The target is a bacterial protein containing an AMP-activated protein kinase glycogen-binding domain.

Target sequence: MAETPQKPKKVRFEYPVPAGEVLLVGDFTQWESVVIKLKRGRKTAWQVDVSLSPGRYEYRFIVDGTWTDDPACDSRSPNEFGGVNCVRVVT

Starting nanobody sequence: QVQLVESGGGLVQAGGSLRLSCAASGFTVSKALTAWYRQAPGKEREWVAAILASNGNTRYADSVKGRFTISRDNAKNTVYLQMNSLKPEDTAVYYCNVQEGYGGRATNQYWGQGTQVTVSA

Predicted structure:
Amino acid sequence: MAETPQKPKKVRFEYPVPAGEVLLVGDFTQWESVVIKLKRGRKTAWQVDVSLSPGRYEYRFIVDGTWTDDPACDSRSPNEFGGVNCVRVVT
Amino acid sequence: QVQLVESGGGLVQAGGSLRLSCAASGFTVSKALTAWYRQAPGKEREWVAAILASNGNTRYADSVKGRFTISRDNAKNTVYLQMNSLKPEDTAVYYCNVQEGYGGRATNQYWGQGTQVTVSA
Repeated sequence: MAETPQKPKKVRFEYPVPAGEVLLVGDFTQWESVVIKLKRGRKTAWQVDVSLSPGRYEYRFIVDGTWTDDPACDSRSPNEFGGVNCVRVVT
Repeated sequence: QVQLVESGGGLVQAGGSLRLSCAASGFTVSKALTAWYRQAPGKEREWVAAILASNGNTRYADSVKGRFTISRDNAKNTVYLQMNSLKPEDTAVYYCNVQEGYGGRATNQYWGQGTQVTVSA
């Protein structure tokens, strides 16, 4: 019987700045190998719900073709390119 | 040290095609996020298309989907923007932009000088 990981949770990502396209990328998407497109409501921020198991994830946004931090992230981790990645802990 | 040279702009009639080139030196295009932006007179610069590092995933602004195609030639270290079915509203200076890795926000961002595209009715 295969080990059952903890069940995924619905995790919300938001980007509260006007844009044409907002993409979520991170270790859970293998960075730019797969992108997750955020959706925009009428007057709400860009948002997407992602199914993630409990754990620690590093991520950033790509906003209109530009690497962009999540302005709301609580924690950041240095990366190999001289910048930082946002950290989301799912519990 | 990083240099970007755009070329391929010009005058074309509506419905025509142009291919823009962004030739890079001082870094490897397959390791960078490359994007095209454009700016028309009296308007703010707007994003057009992007090709992501590594796997070459491509993204497009809604206004150009189905008409423009971004691609990359790693052997020539060059990114292209194929523009088909051109409209007068595509008239602008087109700029190539490069950002290395998924790292720092502004430290590895570079711009070319731009190439003019003019689409006559």

All structures and binding changes here are computed predictions rather than measurements.

## Trial 1

Q: In the binder's CDR3, Y102 lies against target W31, W67 and F81, with backbone hydrogen bonds to target R60 and N79. Binder T107 makes no lasting contact. Do Y102L and T107D favour or disfavour binding?

A: They favour predicted binding, and this variant becomes the incumbent. L102 keeps those contacts except the N79 bond, while D107 finds no partner. Leucine may fit the aromatic patch better, but either mutation could be responsible.

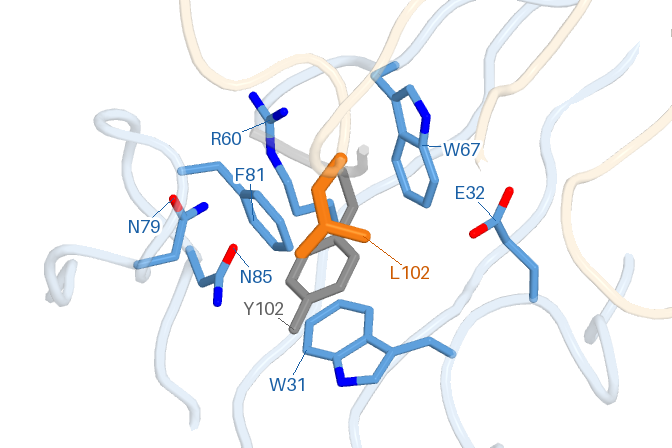
Y102L, with the old side chain gray and the new one orange, beside target W31, R60, W67 and F81 in blue. These views use one predicted model apiece and draw its polar contacts as dashes; the text goes by what most predictions agree on, which may be fewer bonds.

## Trial 2

Q: In CDR1, L33 rests on target T66 and W67; in CDR3, N108 hydrogen-bonds to the backbone of target F81. Would L33F with N108E be a gain or a loss?

A: A large predicted loss. No reliable binding arrangement emerges. Phenylalanine may be too bulky, and glutamate cannot donate a hydrogen bond as asparagine can.

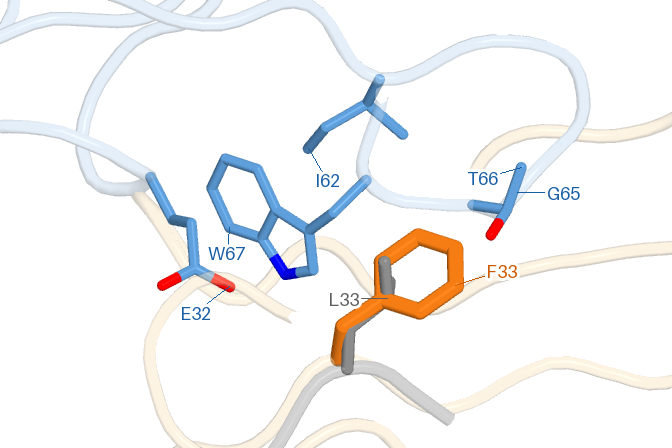
L33F, laid onto the earlier pose, near target G65, T66 and W67.

## Trial 3

Q: Binder L102 touches the target's aromatic patch and R60, while binder D107 has no steady partner. What would you expect from L102Y with D107V?

A: Predicted binding weakens. Y102 only grazes target E32, and V107 stays unengaged. Losing hold of the patch probably explains the decline.

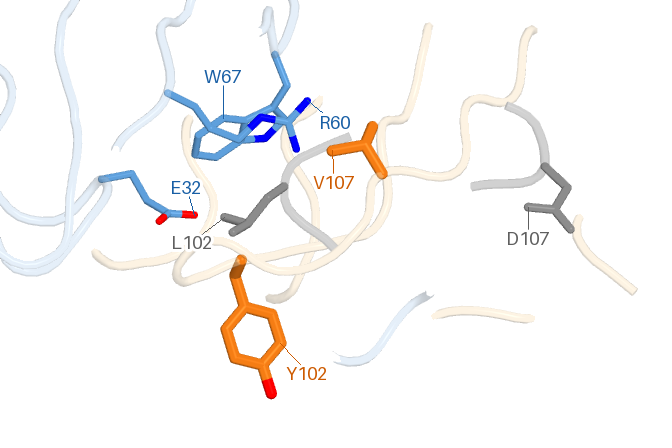
L102Y and D107V near target E32, R60 and W67, with the old binder laid onto the new pose.

## Trial 4

Q: In CDR2, the A53 backbone hydrogen-bonds to target E32; in CDR3, R105 leans on target G82. If A53S and R105A were made, would binding suffer?

A: No, it is predicted to hold about steady, and the incumbent stays. S53 bonds to target E32, A105 forms a backbone-to-backbone hydrogen bond with target F81, and binder L102 reaches target N79. These contacts may merely offset those surrendered.

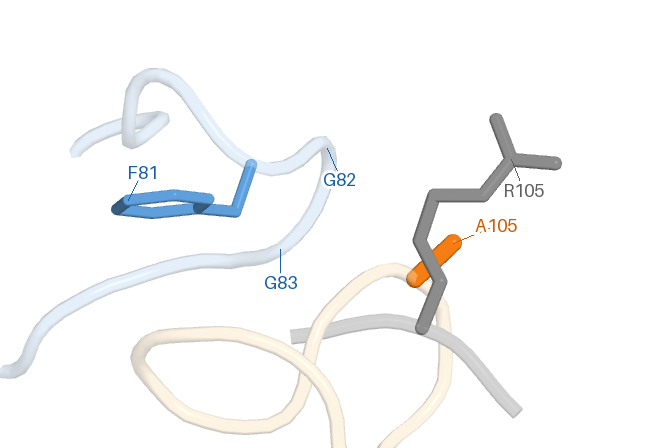
R105A beside target F81, G82 and G83.

## Trial 5

Q: With binder L102 on the aromatic patch and R105 against target G82, would L102I plus R105A make a stronger or weaker candidate?

A: Weaker, by prediction. I102 only brushes target E32 and F81, while A105 meets target W67 and bonds through its backbone to target R60. Since R105A is tolerated alongside A53S, suspicion falls on isoleucine, whose branching near the backbone may reposition the loop.

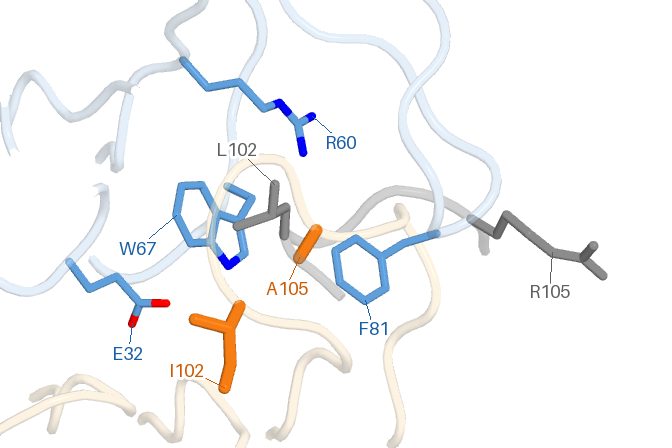
L102I and R105A near target E32, R60, W67 and F81, with the old binder laid onto the new pose.

## Trial 6

Q: In CDR3, Q99 hydrogen-bonds to the target backbone at G65 and W67 and lies against target T66 and W67. Binder G101 skims target F81. Do Q99V and G101I favour or disfavour binding?

A: They strongly disfavour it in the model, which finds no convincing complex. Valine cannot supply glutamine's side-chain hydrogen bonds, and isoleucine may crowd the loop.

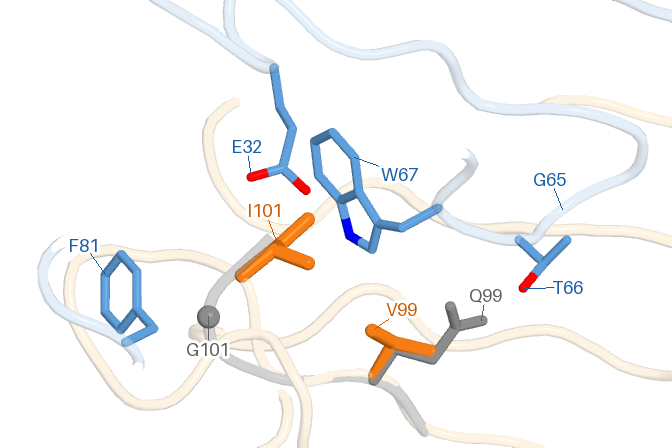
Q99V and G101I, laid onto the earlier pose, near target G65, T66, W67 and F81.

## Trial 7

Q: In CDR2, L52 sits against target E32 and I62, while binder L102 occupies the aromatic patch. Would L52K with L102N be a gain or a loss?

A: A heavy predicted loss, leaving the binder's placement uncertain. Charged or polar replacements probably suit these largely nonpolar contacts poorly.

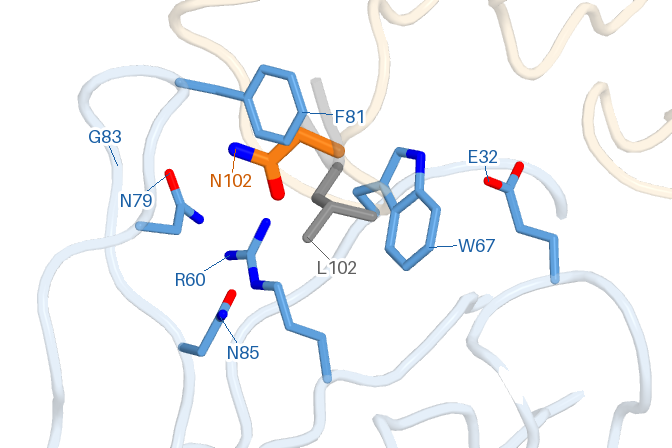
L102N, laid onto the earlier pose, near target R60, W67, N79 and F81.

## Trial 8

Q: Binder Q99 bonds to the target backbone at G65 and W67, and binder R105 touches target G82. What should Q99V with R105L do to binding, if anything?

A: It is expected to weaken greatly, with no trustworthy docking. Q99V recurs in a severe decline, suggesting that glutamine's hydrogen bonds matter, although it is not tested alone.

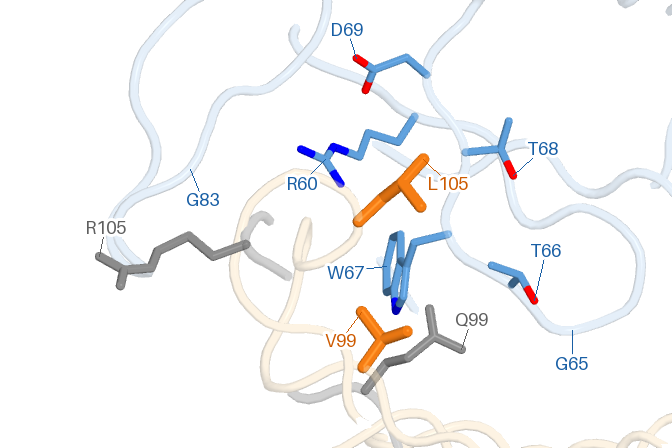
Q99V and R105L near target R60, G65, T66 and W67.

## Trial 9

Q: Binder L33 contacts target T66 and W67. In CDR2, R59 forms a salt bridge with target E21 and touches target L23, near the target's similarly charged K37. Would binding suffer with L33V and R59H?

A: Yes, predicted binding suffers badly, and no dependable arrangement appears. Valine may fall short of its partners, while the shorter, mostly neutral histidine probably forfeits the salt bridge.

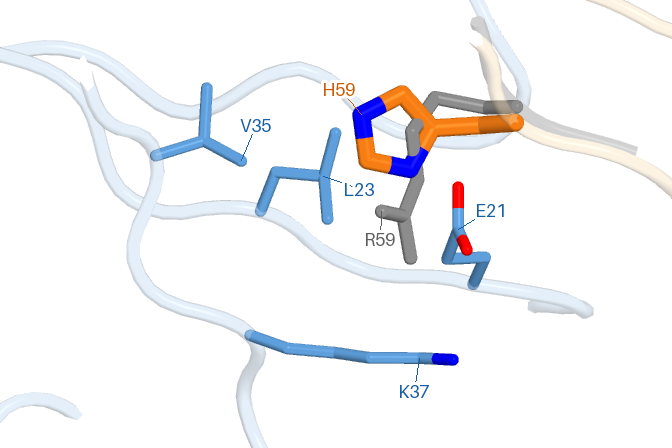
R59H beside target E21, L23 and K37.

## Trial 10

Q: In CDR1, A35 nestles against target G65, while binder R59 pairs with target E21. Would A35V plus R59K make a stronger or weaker candidate?

A: Far weaker, the model suggests, and it cannot place the binder with confidence. Lysine preserves the charge, so the cause may be losing arginine's reach and shape, crowding by valine, or both.

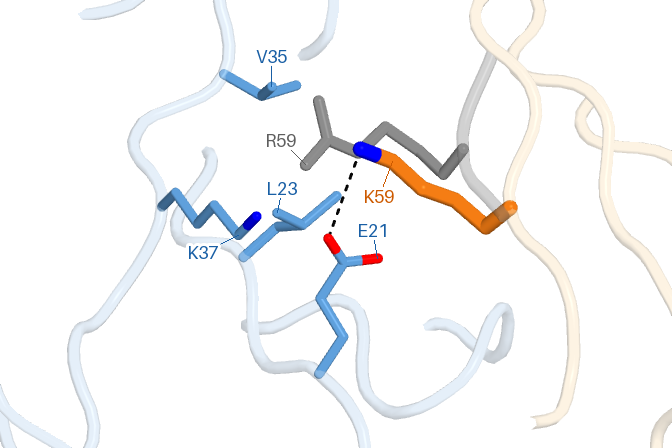
R59K beside target E21, L23 and K37.

## Trial 11

Q: In CDR1, T34 has no lasting target contact; binder R105 rests on target G82. Do T34V and R105A favour or disfavour binding?

A: They favour predicted binding, and both join the incumbent. A105 keeps the G82 contact and bonds backbone to backbone with target F81, while binder D107 gains a salt bridge to target R60. Removing arginine may let CDR3 settle. Yet R105A brings no gain alongside A53S, so V34, still without a target partner, may help indirectly.

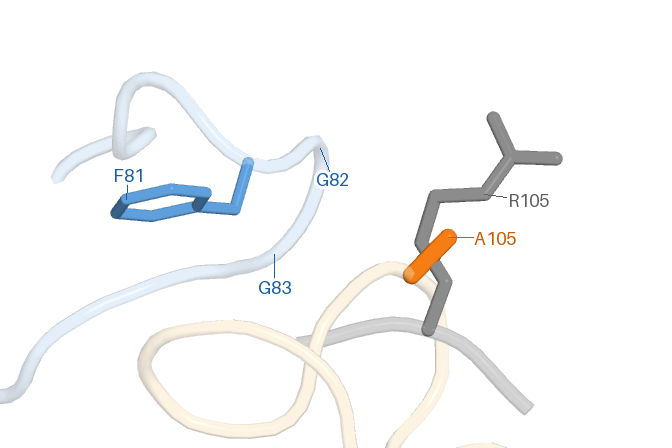
R105A near target F81, G82 and G83.

## Trial 12

Q: Binder L102 now touches target N79 as well as the aromatic patch, and binder D107 pairs with target R60. Would L102Y with D107V be a gain or a loss here?

A: A large computed loss. Y102 holds the patch, trading target N79 for N85, and the binder's G101 backbone bonds to target W67. V107 has no steady contact, making the missing salt bridge a likely contributor.

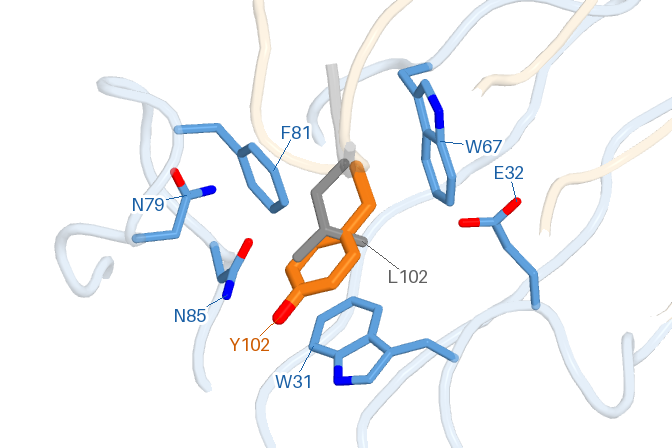
L102Y among target W31, W67, N79, F81 and N85.

## Trial 13

Q: Binder L52 lies against target E32 and I62, and binder D107 bridges to target R60. What would you expect from L52K with D107Q?

A: Much weaker predicted binding, with no credible complex. Neutral glutamine cannot keep the salt bridge. Lysine again features in a steep decline despite the acidic E32 nearby, suggesting that position 52 needs nonpolar contact.

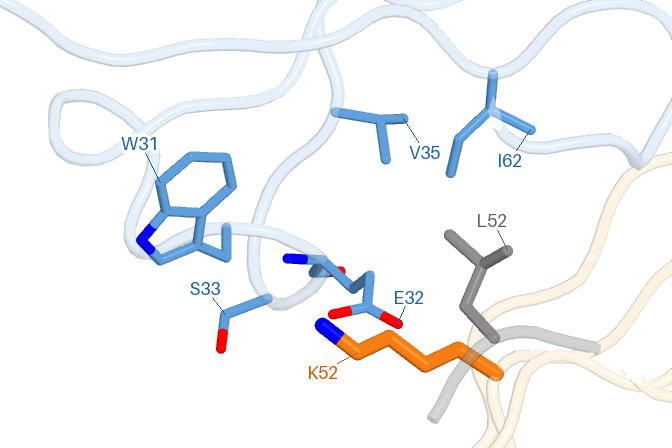
L52K, laid onto the earlier pose, near target E32 and I62.

## Trial 14

Q: Binder R59 engages target E21 and L23, and binder L102 fills the aromatic patch. If R59P and L102Y were made, would binding suffer?

A: Yes, severely, according to the model. Y102 stays on the patch and hydrogen-bonds to target W31, and binder N57, G101 and G103 gain contacts. However, P59 retains only L23, and the salt bridges to target E21 and R60 vanish, probably outweighing those additions.

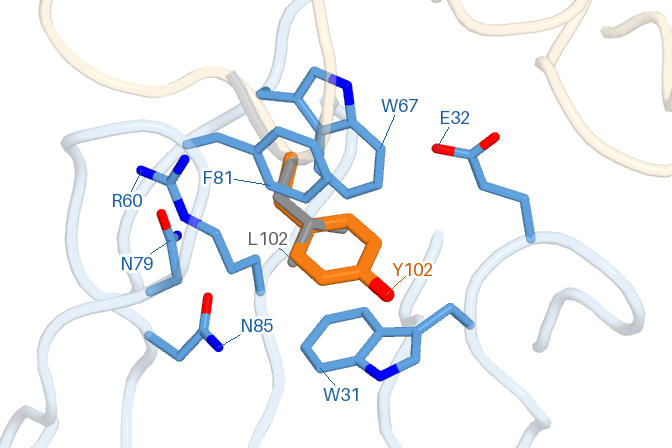
L102Y among target W31, R60, W67 and F81.

## Trial 15

Q: In CDR2, S54 touches target E32, while binder D107 pairs with target R60. Would S54G plus D107V make a stronger or weaker candidate?

A: Weaker, as modelled. G54 loses steady contact, V107 leans on target F81, and binder L102 lets go of target W31, R60 and W67. The aspartate's salt bridge may help hold CDR3 in position.

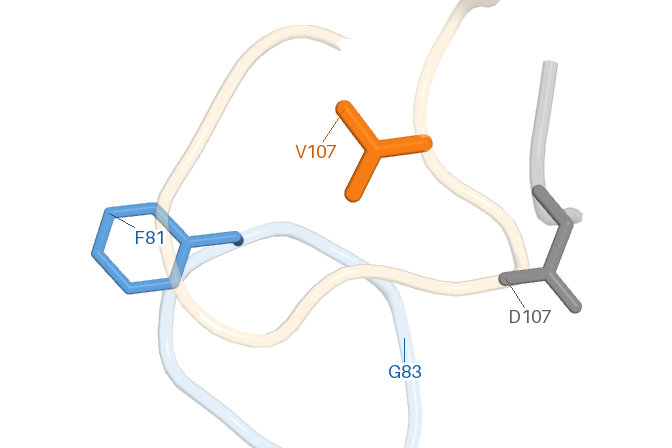
D107V near target F81 and G83, with the old binder laid onto the new pose.

## Trial 16

Q: Binder L102 sits on the aromatic patch, while its neighbour G103 only brushes target R60 and W67. Do L102A and G103R favour or disfavour binding?

A: They disfavour predicted binding. A102 keeps only target F81, while R103 takes over the patch and the backbone bond to target R60. Binder D107 loses its salt bridge, so arginine appears an incomplete substitute.

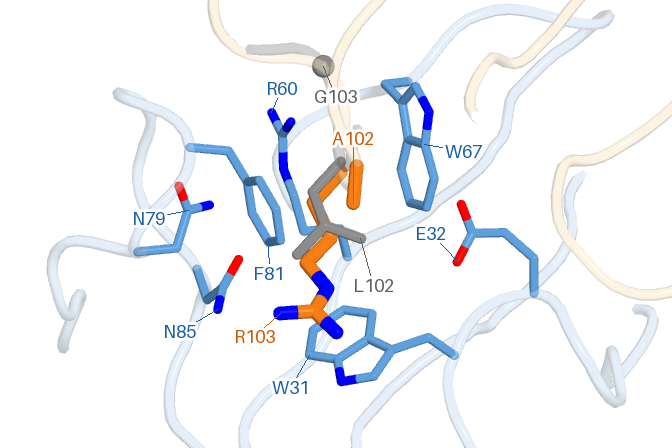
L102A and G103R near target W31, R60, W67 and F81.

## Trial 17

Q: Binder S54 contacts target E32, and binder G101 grazes target F81. Would S54G with G101P be a gain or a loss?

A: A predicted gain, and both are kept. G54 has no steady partner, while P101 settles against target F81. Proline may add nonpolar contact and stiffen the loop, although its effect is not separated from that of S54G.

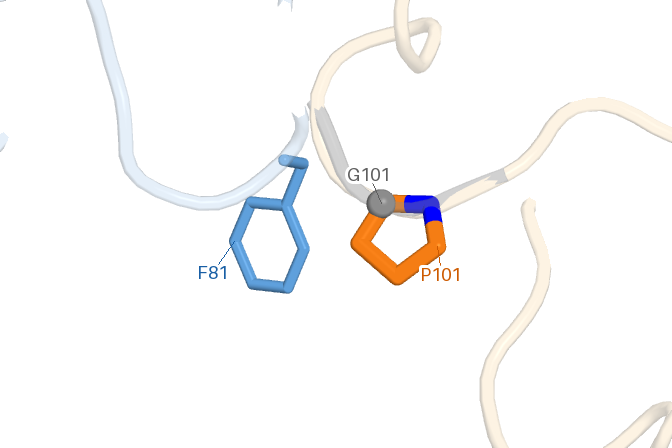
G101P beside target F81.

## The resulting design

The best design comes from trial 17 and is predicted to bind far better than the start. It carries T34V, S54G, G101P, Y102L, R105A and T107D.

Final sequence: QVQLVESGGGLVQAGGSLRLSCAASGFTVSKALVAWYRQAPGKEREWVAAILAGNGNTRYADSVKGRFTISRDNAKNTVYLQMNSLKPEDTAVYYCNVQEPLGGAADNQYWGQGTQVTVSA

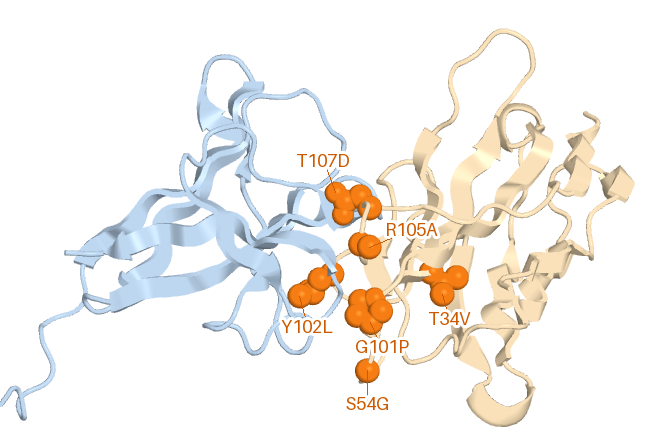
The final complex, with the target pale blue, the binder pale orange and the side chains that differ from the start as orange spheres.

## What this target wants

Because mutations come in pairs, individual preferences are inferences. In CDR3, the predictions favour leucine at 102 against target W31, W67 and F81, proline at 101 against F81, a small alanine at 105 with its backbone bonded to F81, and aspartate at 107 opposite target R60. They also favour glutamine at 99 for hydrogen bonds to the target backbone.

Elsewhere, they favour retaining the binder's nonpolar L33 and L52, small A35, and R59 for its salt bridge to target E21. Framework Y37 and W47 also engage the target around D64 and G65, but are untested.

The predictions argue against removing either salt bridge, resizing binder positions 33 or 35, or placing lysine at 52 or valine at 99. Every tested variant that replaces L102 fares worse, even with the closely related isoleucine.